# Editing a minibinder against a bacterial isochorismatase family protein

The surface this binder covers is a patch of helix and loop on a bacterial isochorismatase hydrolase family protein, where methionine and aromatic side chains lie beside charged groups. The binder is a helical chain of 65 residues. All structures and binding effects described here are predicted by computation, and none is measured.

Target sequence: MICRTVPKDVTGAGAVRSLRERETGGESDVSTALIIGDIQQGITGSYPFAHRVVAPLAELLPRARVAGVRVVFVRFALRGNGADLPPDNEMFRMFHAAGDTFHEGSPGTEPTLPVAVEDIVVTKRRASAFAGTDLDLVLRANGVTSLVVAGVATSAMVAATCYDAADRDYRVTVLRDGCGDGDPAVHDFFMDTVFPARGFEVTTCADWPGEPAP

Starting binder: NFEEIKEELREKIERLKAKFPPDSPSSRKLERMLEELESIDDPNDLPLLVWEYFLHKGTIPYRRD

Modelled complex:
Amino acid sequence: MICRTVPKDVTGAGAVRSLRERETGGESDVSTALIIGDIQQGITGSYPFAHRVVAPLAELLPRARVAGVRVVFVRFALRGNGADLPPDNEMFRMFHAAGDTFHEGSPGTEPTLPVAVEDIVVTKRRASAFAGTDLDLVLRANGVTSLVVAGVATSAMVAATCYDAADRDYRVTVLRDGCGDGDPAVHDFFMDTVFPARGFEVTTCADWPGEPAP
Amino acid sequence: NFEEIKEELREKIERLKAKFPPDSPSSRKLERMLEELESIDDPNDLPLLVWEYFLHKGTIPYRRD
Repeated sequence: MICRTVPKDVTGAGAVRSLRERETGGESDVSTALIIGDIQQGITGSYPFAHRVVAPLAELLPRARVAGVRVVFVRFALRGNGADLPPDNEMFRMFHAAGDTFHEGSPGTEPTLPVAVEDIVVTKRRASAFAGTDLDLVLRANGVTSLVVAGVATSAMVAATCYDAADRDYRVTVLRDGCGDGDPAVHDFFMDTVFPARGFEVTTCADWPGEPAP
Repeated sequence: NFEEIKEELREKIERLKAKFPPDSPSSRKLERMLEELESIDDPNDLPLLVWEYFLHKGTIPYRRD
């Protein structure tokens, strides 16, 4: 009669041993990213509704960084050779053909606000900050679960990004005075009705982030 | 090229304007856009007007005038 002793597998298969101690001792907003979309020289220089959001966002940035918020700048640019444009996309085809403001590498695609060395820059080719970008990869790599969205236009980049983020199970906050649209009535409708109805928090650059941890 | 894009945008605005009653608020806005278009000499000033056309085009022809 042969007795077999089989060791129990007690090794780390299925162990939740991420070396992440944040879930037990963290007190800061380590899970939050601030997305600043389409605040770039070719947009803020030409579009009054975009120009107006620069100052509130400039005042917010140092406070967000002190609070431990990951800052992500998302800029719009199209390849100069048109490789990312199907003929049927009339709007972006016309953007591409109307001068070089939105051509990758042109001054018009450079962020308007100062980018710190620890900040992340993402290039997008469409309205949503997620569409065809590595934004989701970057956010997951940083353990982000909550997004704060700012930039222009409220009805385009902002709305598209917020909907996309919500479908990816991010908590979504929108900064009312950090966003703008060419039609103020459209901007107000999104901020007063659409975003709250979707369960997005709407606040201001001055009121966010709340009090940073000491 | 600039002149070709400018002509294409002009034609699009004219076609959209034809969908609204004359002297309606929408027709007057589109008339102002045509005037603005004709004053543009720098191709890099066109994208704002392109954006405005596509924003307004997205409004289904709804008779509110």

At the start, the binder's first and third helices meet the target around Met94, Phe95 and Ala98, with salt bridges to the target's Glu90 and Arg93. Every edit is to the binder, and each variant is built on and compared with the running best, initially the starting design.

## p.Pro43Leu + p.Pro47Met + p.Phe54Tyr + p.Leu55Ile

What do these four edits along the third helix do?

They are predicted to be harmless but bring no clear gain, so the starting design stays. Leu43 rests on the target's Ala98, which proline only grazed, and Met47 trades target Phe102 for Met94. Tyr54 keeps phenylalanine's packing and adds a hydrogen bond to target Glu90, while position 55 remains peripheral. The binder shifts, and its Leu9 and Lys12 leave target Met94, so gains and losses may cancel.

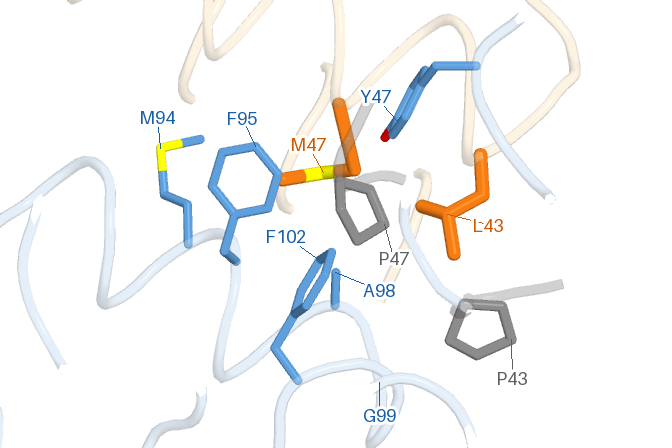
Edits p.Pro47Met and p.Pro43Leu near target Met94, Phe95, Ala98 and Phe102, with old side chains gray, new ones orange and target residues blue. Each close-up shows one of several predicted models, with close polar atoms joined by dashes; the text follows the consensus of the predictions, so the two can differ.

## p.Leu46Val + p.Phe54Ala

How does the third helix fare with two smaller side chains?

Computed binding goes down sharply, and the variant is dropped. Leu46 lies against the target's Ala98, and Phe54 covers its Glu90, Met91 and Met94. The edited binder has no reliable placement, so lost nonpolar coverage is only a plausible explanation.

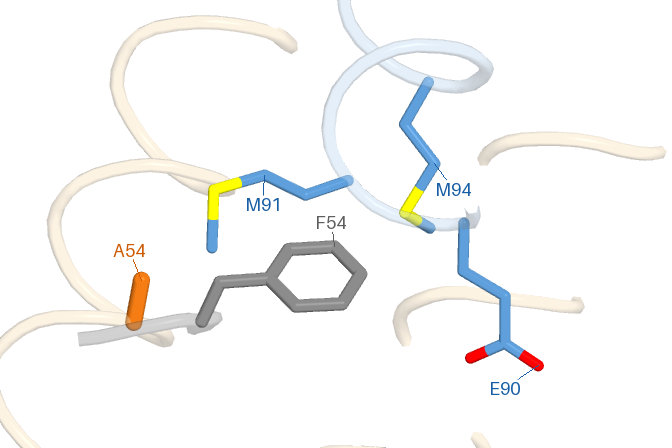
The p.Phe54Ala edit beside target Glu90, Met91 and Met94.

## p.Glu8Gln + p.Phe54Leu

What happens with an amide in the first helix and leucine in the third?

The pair is expected to hurt and is not kept. Gln8 lacks the charge that pairs Glu8 with target Arg93, and Leu54 offers the target's methionines no flat ring. With no dependable model of the complex, either edit could be responsible.

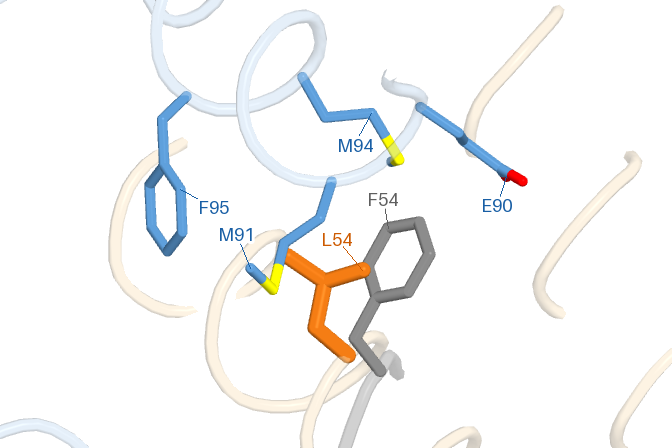
The p.Phe54Leu edit with target Glu90, Met91, Met94 and Phe95.

## p.Val50Ala + p.Phe54His

What follows from alanine and histidine one turn apart in the third helix?

The calculation strongly disfavors them, leaving the running best unchanged. Val50 sits on target Met94 and Phe95, next to Phe54. Shortening one and making the other more polar probably weakens the hydrophobic center, although the variant finds no convincing fit to inspect.

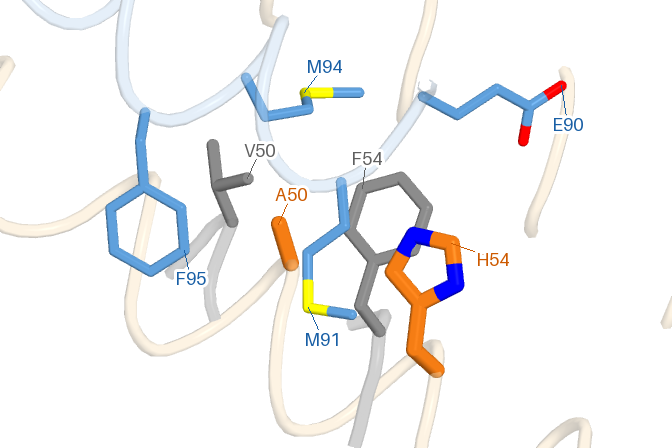
Edits p.Phe54His and p.Val50Ala near target Glu90, Met91, Met94 and Phe95.

## p.Lys29Ala + p.Trp51Tyr

What comes of trimming a second-helix lysine and exchanging a third-helix ring?

Computed binding stays about level, and neither edit is adopted here. Position 29 has no lasting target contact in either form. Trp51 packs against target Phe95 and Ala153, whereas Tyr51 meets Phe49, Phe95 and Gly182 and hydrogen-bonds to the Gly182 backbone. The smaller ring with its hydroxyl appears to be an even trade.

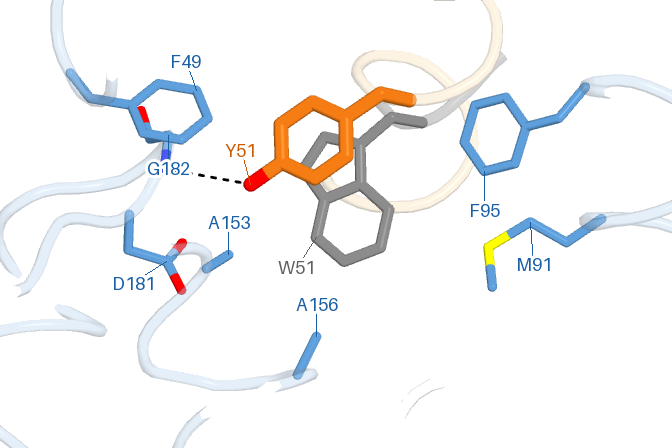
The p.Trp51Tyr edit among target residues including Phe49, Phe95, Ala153 and Gly182.

## p.Lys12Arg + p.Pro43Gly + p.Leu46Phe + p.Phe54Asn

How do these edits to the first and third helices turn out?

They are predicted to weaken binding greatly and are discarded. Arg12 retains the charge that pairs Lys12 with target Glu90, and Pro43 hardly meets the target. Phe46 adds bulk by target Ala98, while Asn54 puts a small polar group where a ring covered methionines. That last change is a reasonable suspect, but the binder's position is too uncertain to tell.

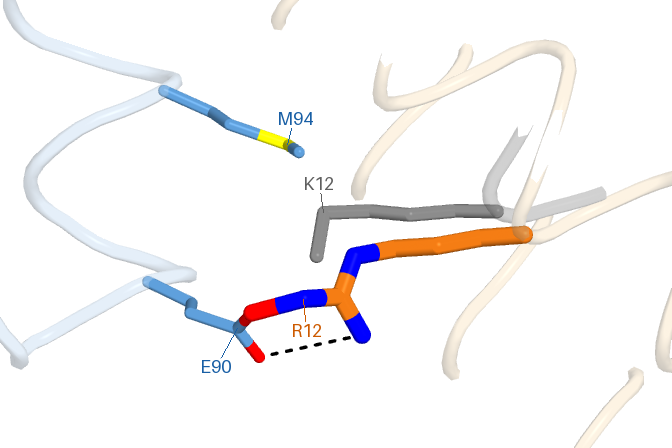
The p.Lys12Arg edit beside target Glu90 and Met94.

## p.Glu8Asp + p.Phe54Tyr + p.Leu55Phe + p.Lys57Leu

What is the effect of a shorter acid at 8 with three changes late in the third helix?

Computed binding goes down, so the starting design remains. Asp8 has less reach toward target Arg93, Leu57 cannot form lysine's salt bridge to Glu90, and Phe55 enlarges a residue that only brushed Ser155 and Asp181. No trustworthy complex emerges. Since Tyr54 was tolerated earlier, the other edits or their combination seem likelier causes.

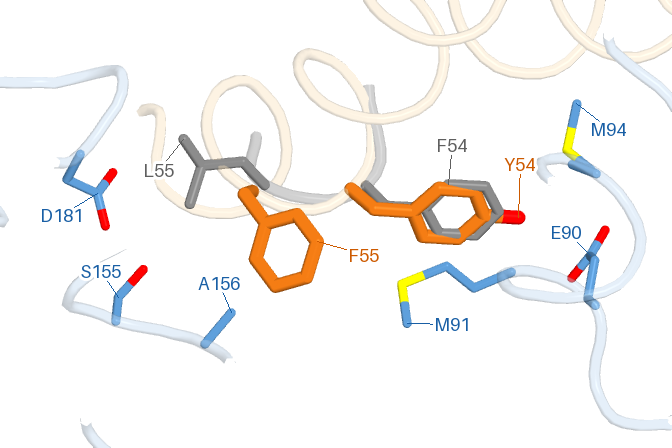
Edits p.Phe54Tyr and p.Leu55Phe near target Glu90, Met91, Met94, Ser155 and Asp181.

## p.Glu8Tyr + p.Leu46Ile

What about a ring in the first helix and a leucine isomer in the third?

This variant is disfavored by the calculation and set aside. Tyr8 replaces the salt-bridge partner of target Arg93 with a bulky neutral group. Ile46 branches closer to the backbone than leucine, which may alter the fit against target Ala98. The binding arrangement is unresolved, so both explanations are tentative.

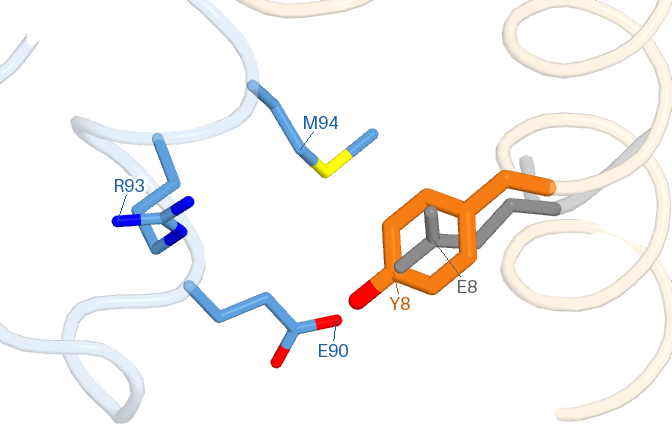
The p.Glu8Tyr edit with target Glu90, Arg93 and Met94.

## p.Leu46Glu + p.Phe54Met

How does the third helix respond to glutamate and methionine?

The pair is predicted to be very harmful and is not carried forward. Glu46 brings charge to a nonpolar contact with target Ala98, and Met54 replaces the rigid ring over target Met91 and Met94 with a flexible chain. Either could undermine the packing, and the model cannot place the binder with confidence.

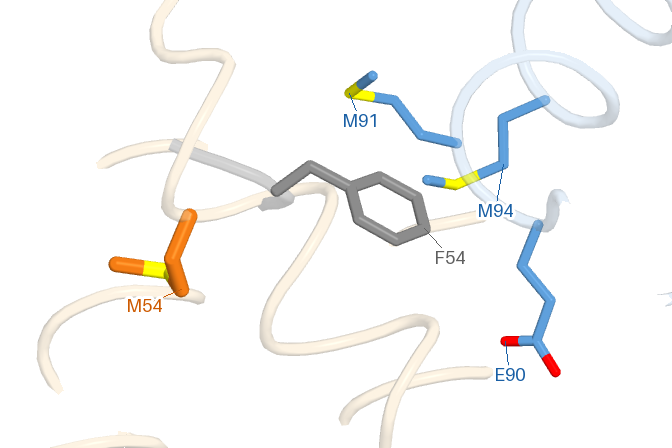
The p.Phe54Met edit beside target Glu90, Met91 and Met94.

## p.Glu8Gln + p.Lys12His + p.Asp41Thr + p.Pro47Ala

What results from editing two helices and a loop together?

These edits are expected to hurt, and the running best holds. Gln8 and His12 likely give up the salt bridges to target Arg93 and Glu90. Ala47 removes the proline ring lying on target Phe95, Ala98 and Phe102, while Asp41 has no regular contact to lose. Without a credible bound structure, their effects cannot be separated.

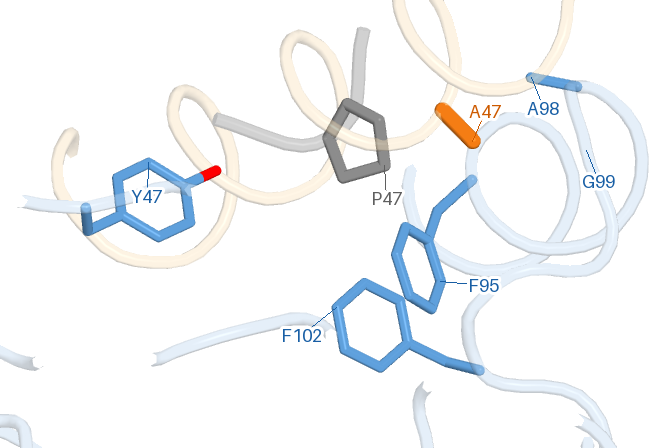
The p.Pro47Ala edit near target Tyr47, Phe95, Ala98 and Phe102.

## p.Ile5Thr + p.Trp51Tyr

What does threonine in the first helix do alongside tyrosine in the third?

Computed binding goes up, making this the running best. Thr5 touches target Met94, where isoleucine touched Ala97. Tyr51 keeps tryptophan's contact with target Phe95, reaches Tyr47, Phe49 and Gly182, and hydrogen-bonds to the Gly182 backbone. The gain comes even though the binder's Lys57 loses its salt bridge. Tyr51 brought no gain in its earlier pairing, which suggests that Thr5 contributes, alone or through the combination.

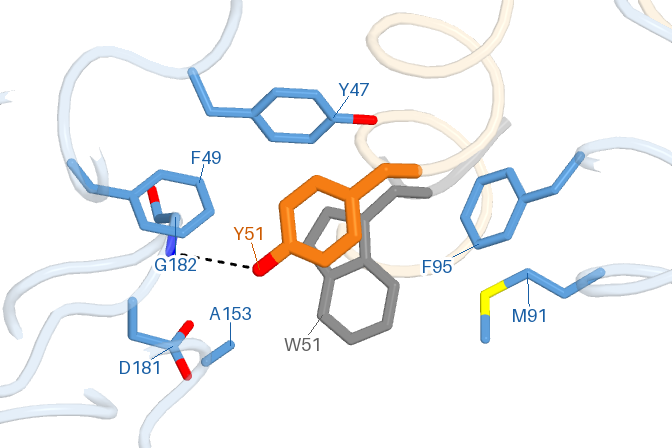
The p.Trp51Tyr edit among target residues including Tyr47, Phe49, Phe95 and Gly182.

## p.Glu8Leu + p.Gly58Glu

What happens when the first helix loses a glutamate and the third gains one?

The pair is predicted to strengthen binding and joins the running best. Glu8 pairs with target Arg93 but also sits near the like-charged Glu90. Leu8 has neither interaction and only skims Met94. Position 58 makes no stable target contact before or after, though glutamate generally suits a helix better than glycine. The binder's Leu55 now meets target Met91, and its His56 hydrogen-bonds to Asp181. Relieved repulsion may matter, but other neutral residues at 8 appeared in disfavored variants, so it is not a full explanation.

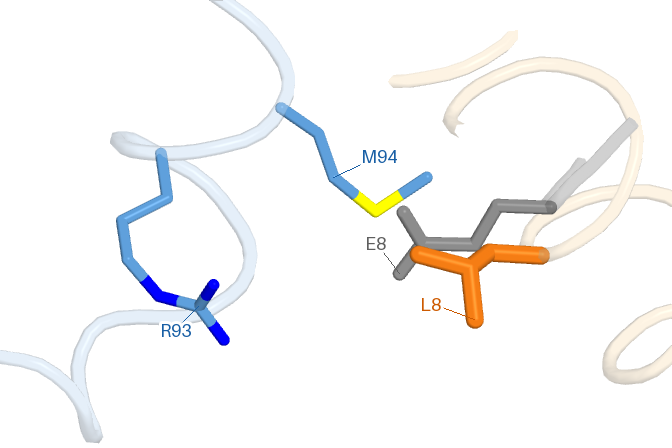
The p.Glu8Leu edit beside target Arg93 and Met94.

## p.Lys12Asn + p.Leu55Val

How do shorter side chains at 12 and 55 fare?

They are strongly disfavored by the calculation, and the running best keeps lysine and leucine. Asn12 cannot make the salt bridge to target Glu90, and Val55 shortens the residue resting on target Met91. Those losses may matter in this setting, but no well-defined complex is available to check.

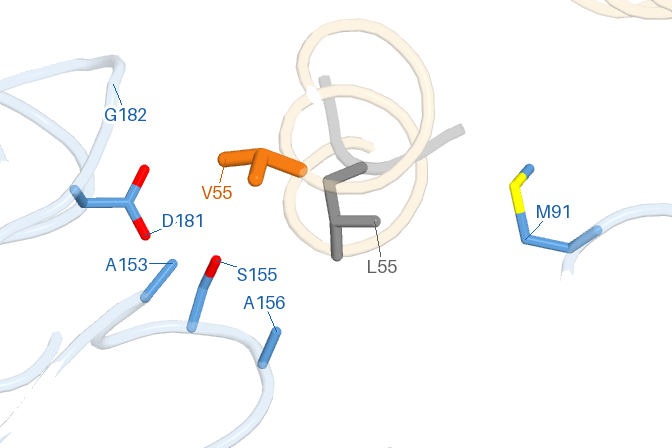
The p.Leu55Val edit near target Met91, Ala153, Ser155 and Asp181.

## p.Thr5Leu + p.Leu48Met

What do leucine in the first helix and methionine in the third bring?

They are predicted to weaken binding and are left behind. Leu5 extends threonine's contact with target Met94 to Ala97 and Ala98. Met48 preserves leucine's packing and backbone hydrogen bond with target Tyr47. However, the binder's Leu46, Leu55 and His56 lose their holds on target Ala98, Met91 and Asp181, respectively. Closer packing by the first helix may come at the third helix's expense.

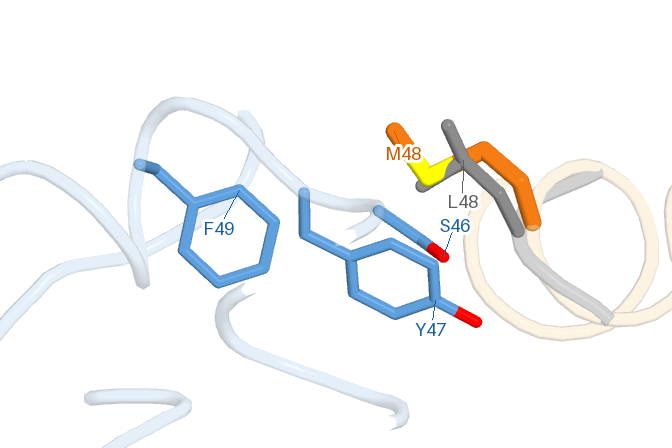
The p.Leu48Met edit with target Ser46, Tyr47 and Phe49.

## p.Val50Met + p.Leu55Lys

How does the third helix take two long, flexible side chains?

Computed binding goes down steeply, and the variant is rejected. Met50 may crowd the site where valine meets target Met94 and Phe95, while Lys55 brings charge to a nonpolar contact with target Met91. Both readings are inferences, since the docking is uncertain.

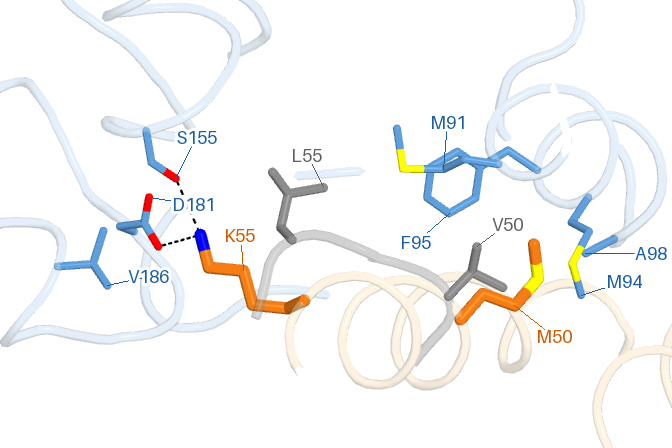
Edits p.Val50Met and p.Leu55Lys near target Met91, Met94, Phe95 and Asp181.

## p.Lys12Asn + p.Pro47Ala + p.Leu55Val + p.Thr59Ala

What happens when asparagine at 12 and valine at 55 come with two alanines in the third helix?

The set is favored by the calculation and becomes the running best. The binder shifts, and Asn12 hydrogen-bonds to target Glu90 in place of lysine's salt bridge while also touching Met94. Ala47 leaves target Phe95, keeps Ala98 and Phe102, and gains a backbone-to-backbone hydrogen bond with Ala98, plausibly using the amide hydrogen that proline lacks. Val55 moves from target Met91 to Phe49 and Ala153. Ala59 trades a hydrogen bond with target Asp183 for packing on Val186, and the binder's Tyr51 gives up some contacts.

Asn12 with Val55 was strongly disfavored without the alanines, and Ala47 appeared in another disfavored variant. The edits therefore seem to depend on their context, perhaps on the shifted position.

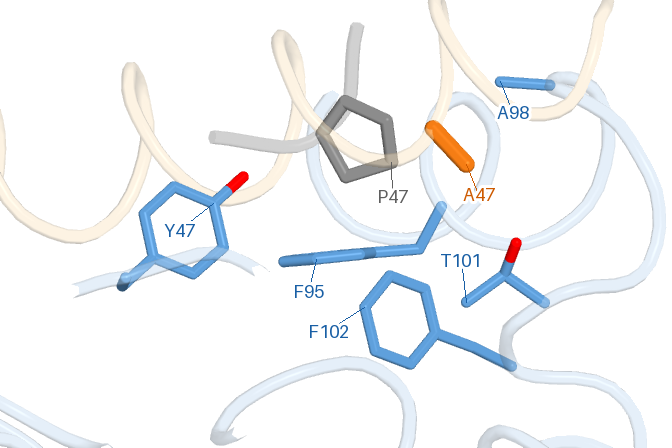
The p.Pro47Ala edit beside target Phe95, Ala98, Thr101 and Phe102.

## p.Pro25Lys + p.Glu36Lys

What do two lysines in the second helix change?

The calculation finds little difference, so the running best is retained. Neither position engages the target consistently, before or after. The binder's Tyr51 and Glu52 pick up contacts with target Phe49 and Tyr47, respectively, without a clear predicted benefit.

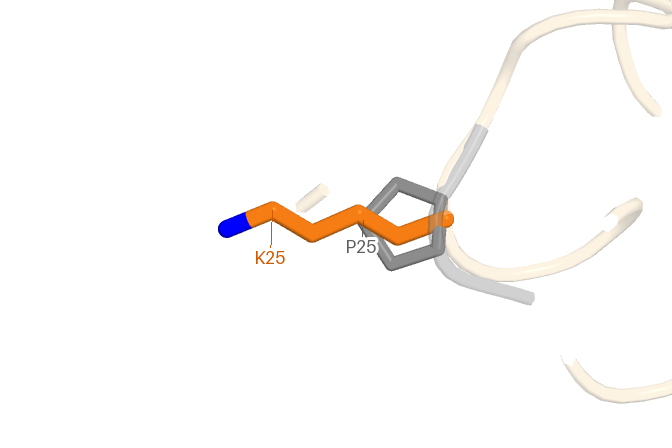
The p.Pro25Lys edit, with no target residue close enough to be drawn.

## p.Leu8Val + p.Asn12Glu + p.Leu48His + p.Tyr62Thr

What is the outcome of these edits across the first and third helices?

They are expected to hurt badly and are not adopted. Val8 keeps target Met94 but loses Glu90, and Glu12 replaces a hydrogen bond to Glu90 with a nearby like charge. His48 gains a hydrogen bond to target Ser46 and keeps the backbone bond to Tyr47, but stops packing against that residue. Thr62 loses tyrosine's contacts with target Val186, Phe189 and Phe190. Repulsion and lost hydrophobic coverage probably both contribute.

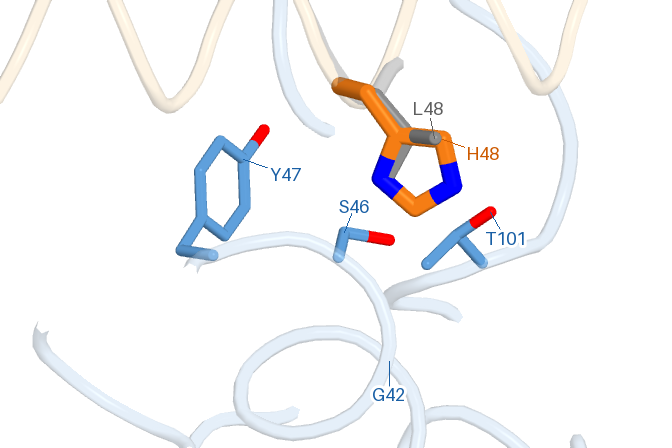
The p.Leu48His edit near target Gly42, Ser46, Tyr47 and Thr101.

## What this target wants from a binder

The overall best design carries p.Ile5Thr + p.Glu8Leu + p.Lys12Asn + p.Pro47Ala + p.Trp51Tyr + p.Leu55Val + p.Gly58Glu + p.Thr59Ala. Its computed binding is far better than the starting design's, and its interface is predicted with confidence.

Final binder: NFEETKELLRENIERLKAKFPPDSPSSRKLERMLEELESIDDPNDLALLVYEYFVHKEAIPYRRD

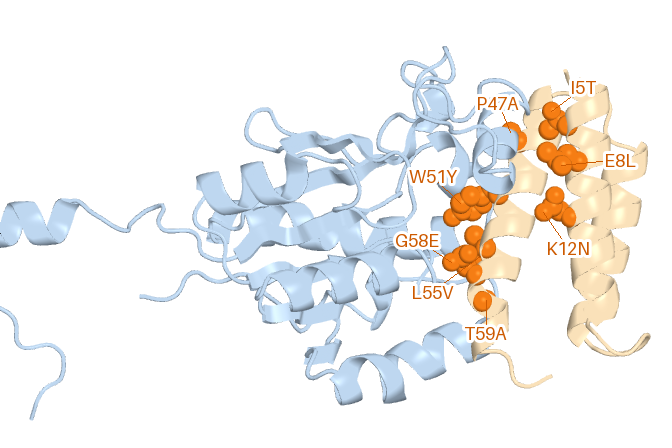
The whole final complex, with the target pale blue, the binder pale orange and side chains that differ from the start as orange spheres.

The predictions favor a largely nonpolar face on the binder's third helix. Leu46 and a small Ala47 sit against target Ala98, Leu48 against Tyr47, and a compact Val50 against Met94 and Phe95. Aromatic rings suit the center, with Tyr51 on target Ile43, Tyr47, Phe95 and Phe102, and Phe54 on Met91, Phe92, Phe95 and Ala156. Farther along, the binder's Val55 meets target Phe49 and Ala153, while Ala59 and Tyr62 cover the patch around Val186.

The binder's first helix adds Thr5, Leu8, Leu9 and Asn12 around target Met94. Polar contacts line the edges, linking binder Asn12 and Arg15 to target Glu90, Asn44 to Asp100 and Thr101, and Arg63 to Asp183.

The predictions argue against acids facing target Glu90, charges at binder positions 46 and 55, and shrinking Tyr62. Every variant that changes Leu46 or Val50, or replaces Phe54 with anything but tyrosine, is disfavored. These lessons all come from grouped edits, so they describe favorable combinations more firmly than the worth of any single residue.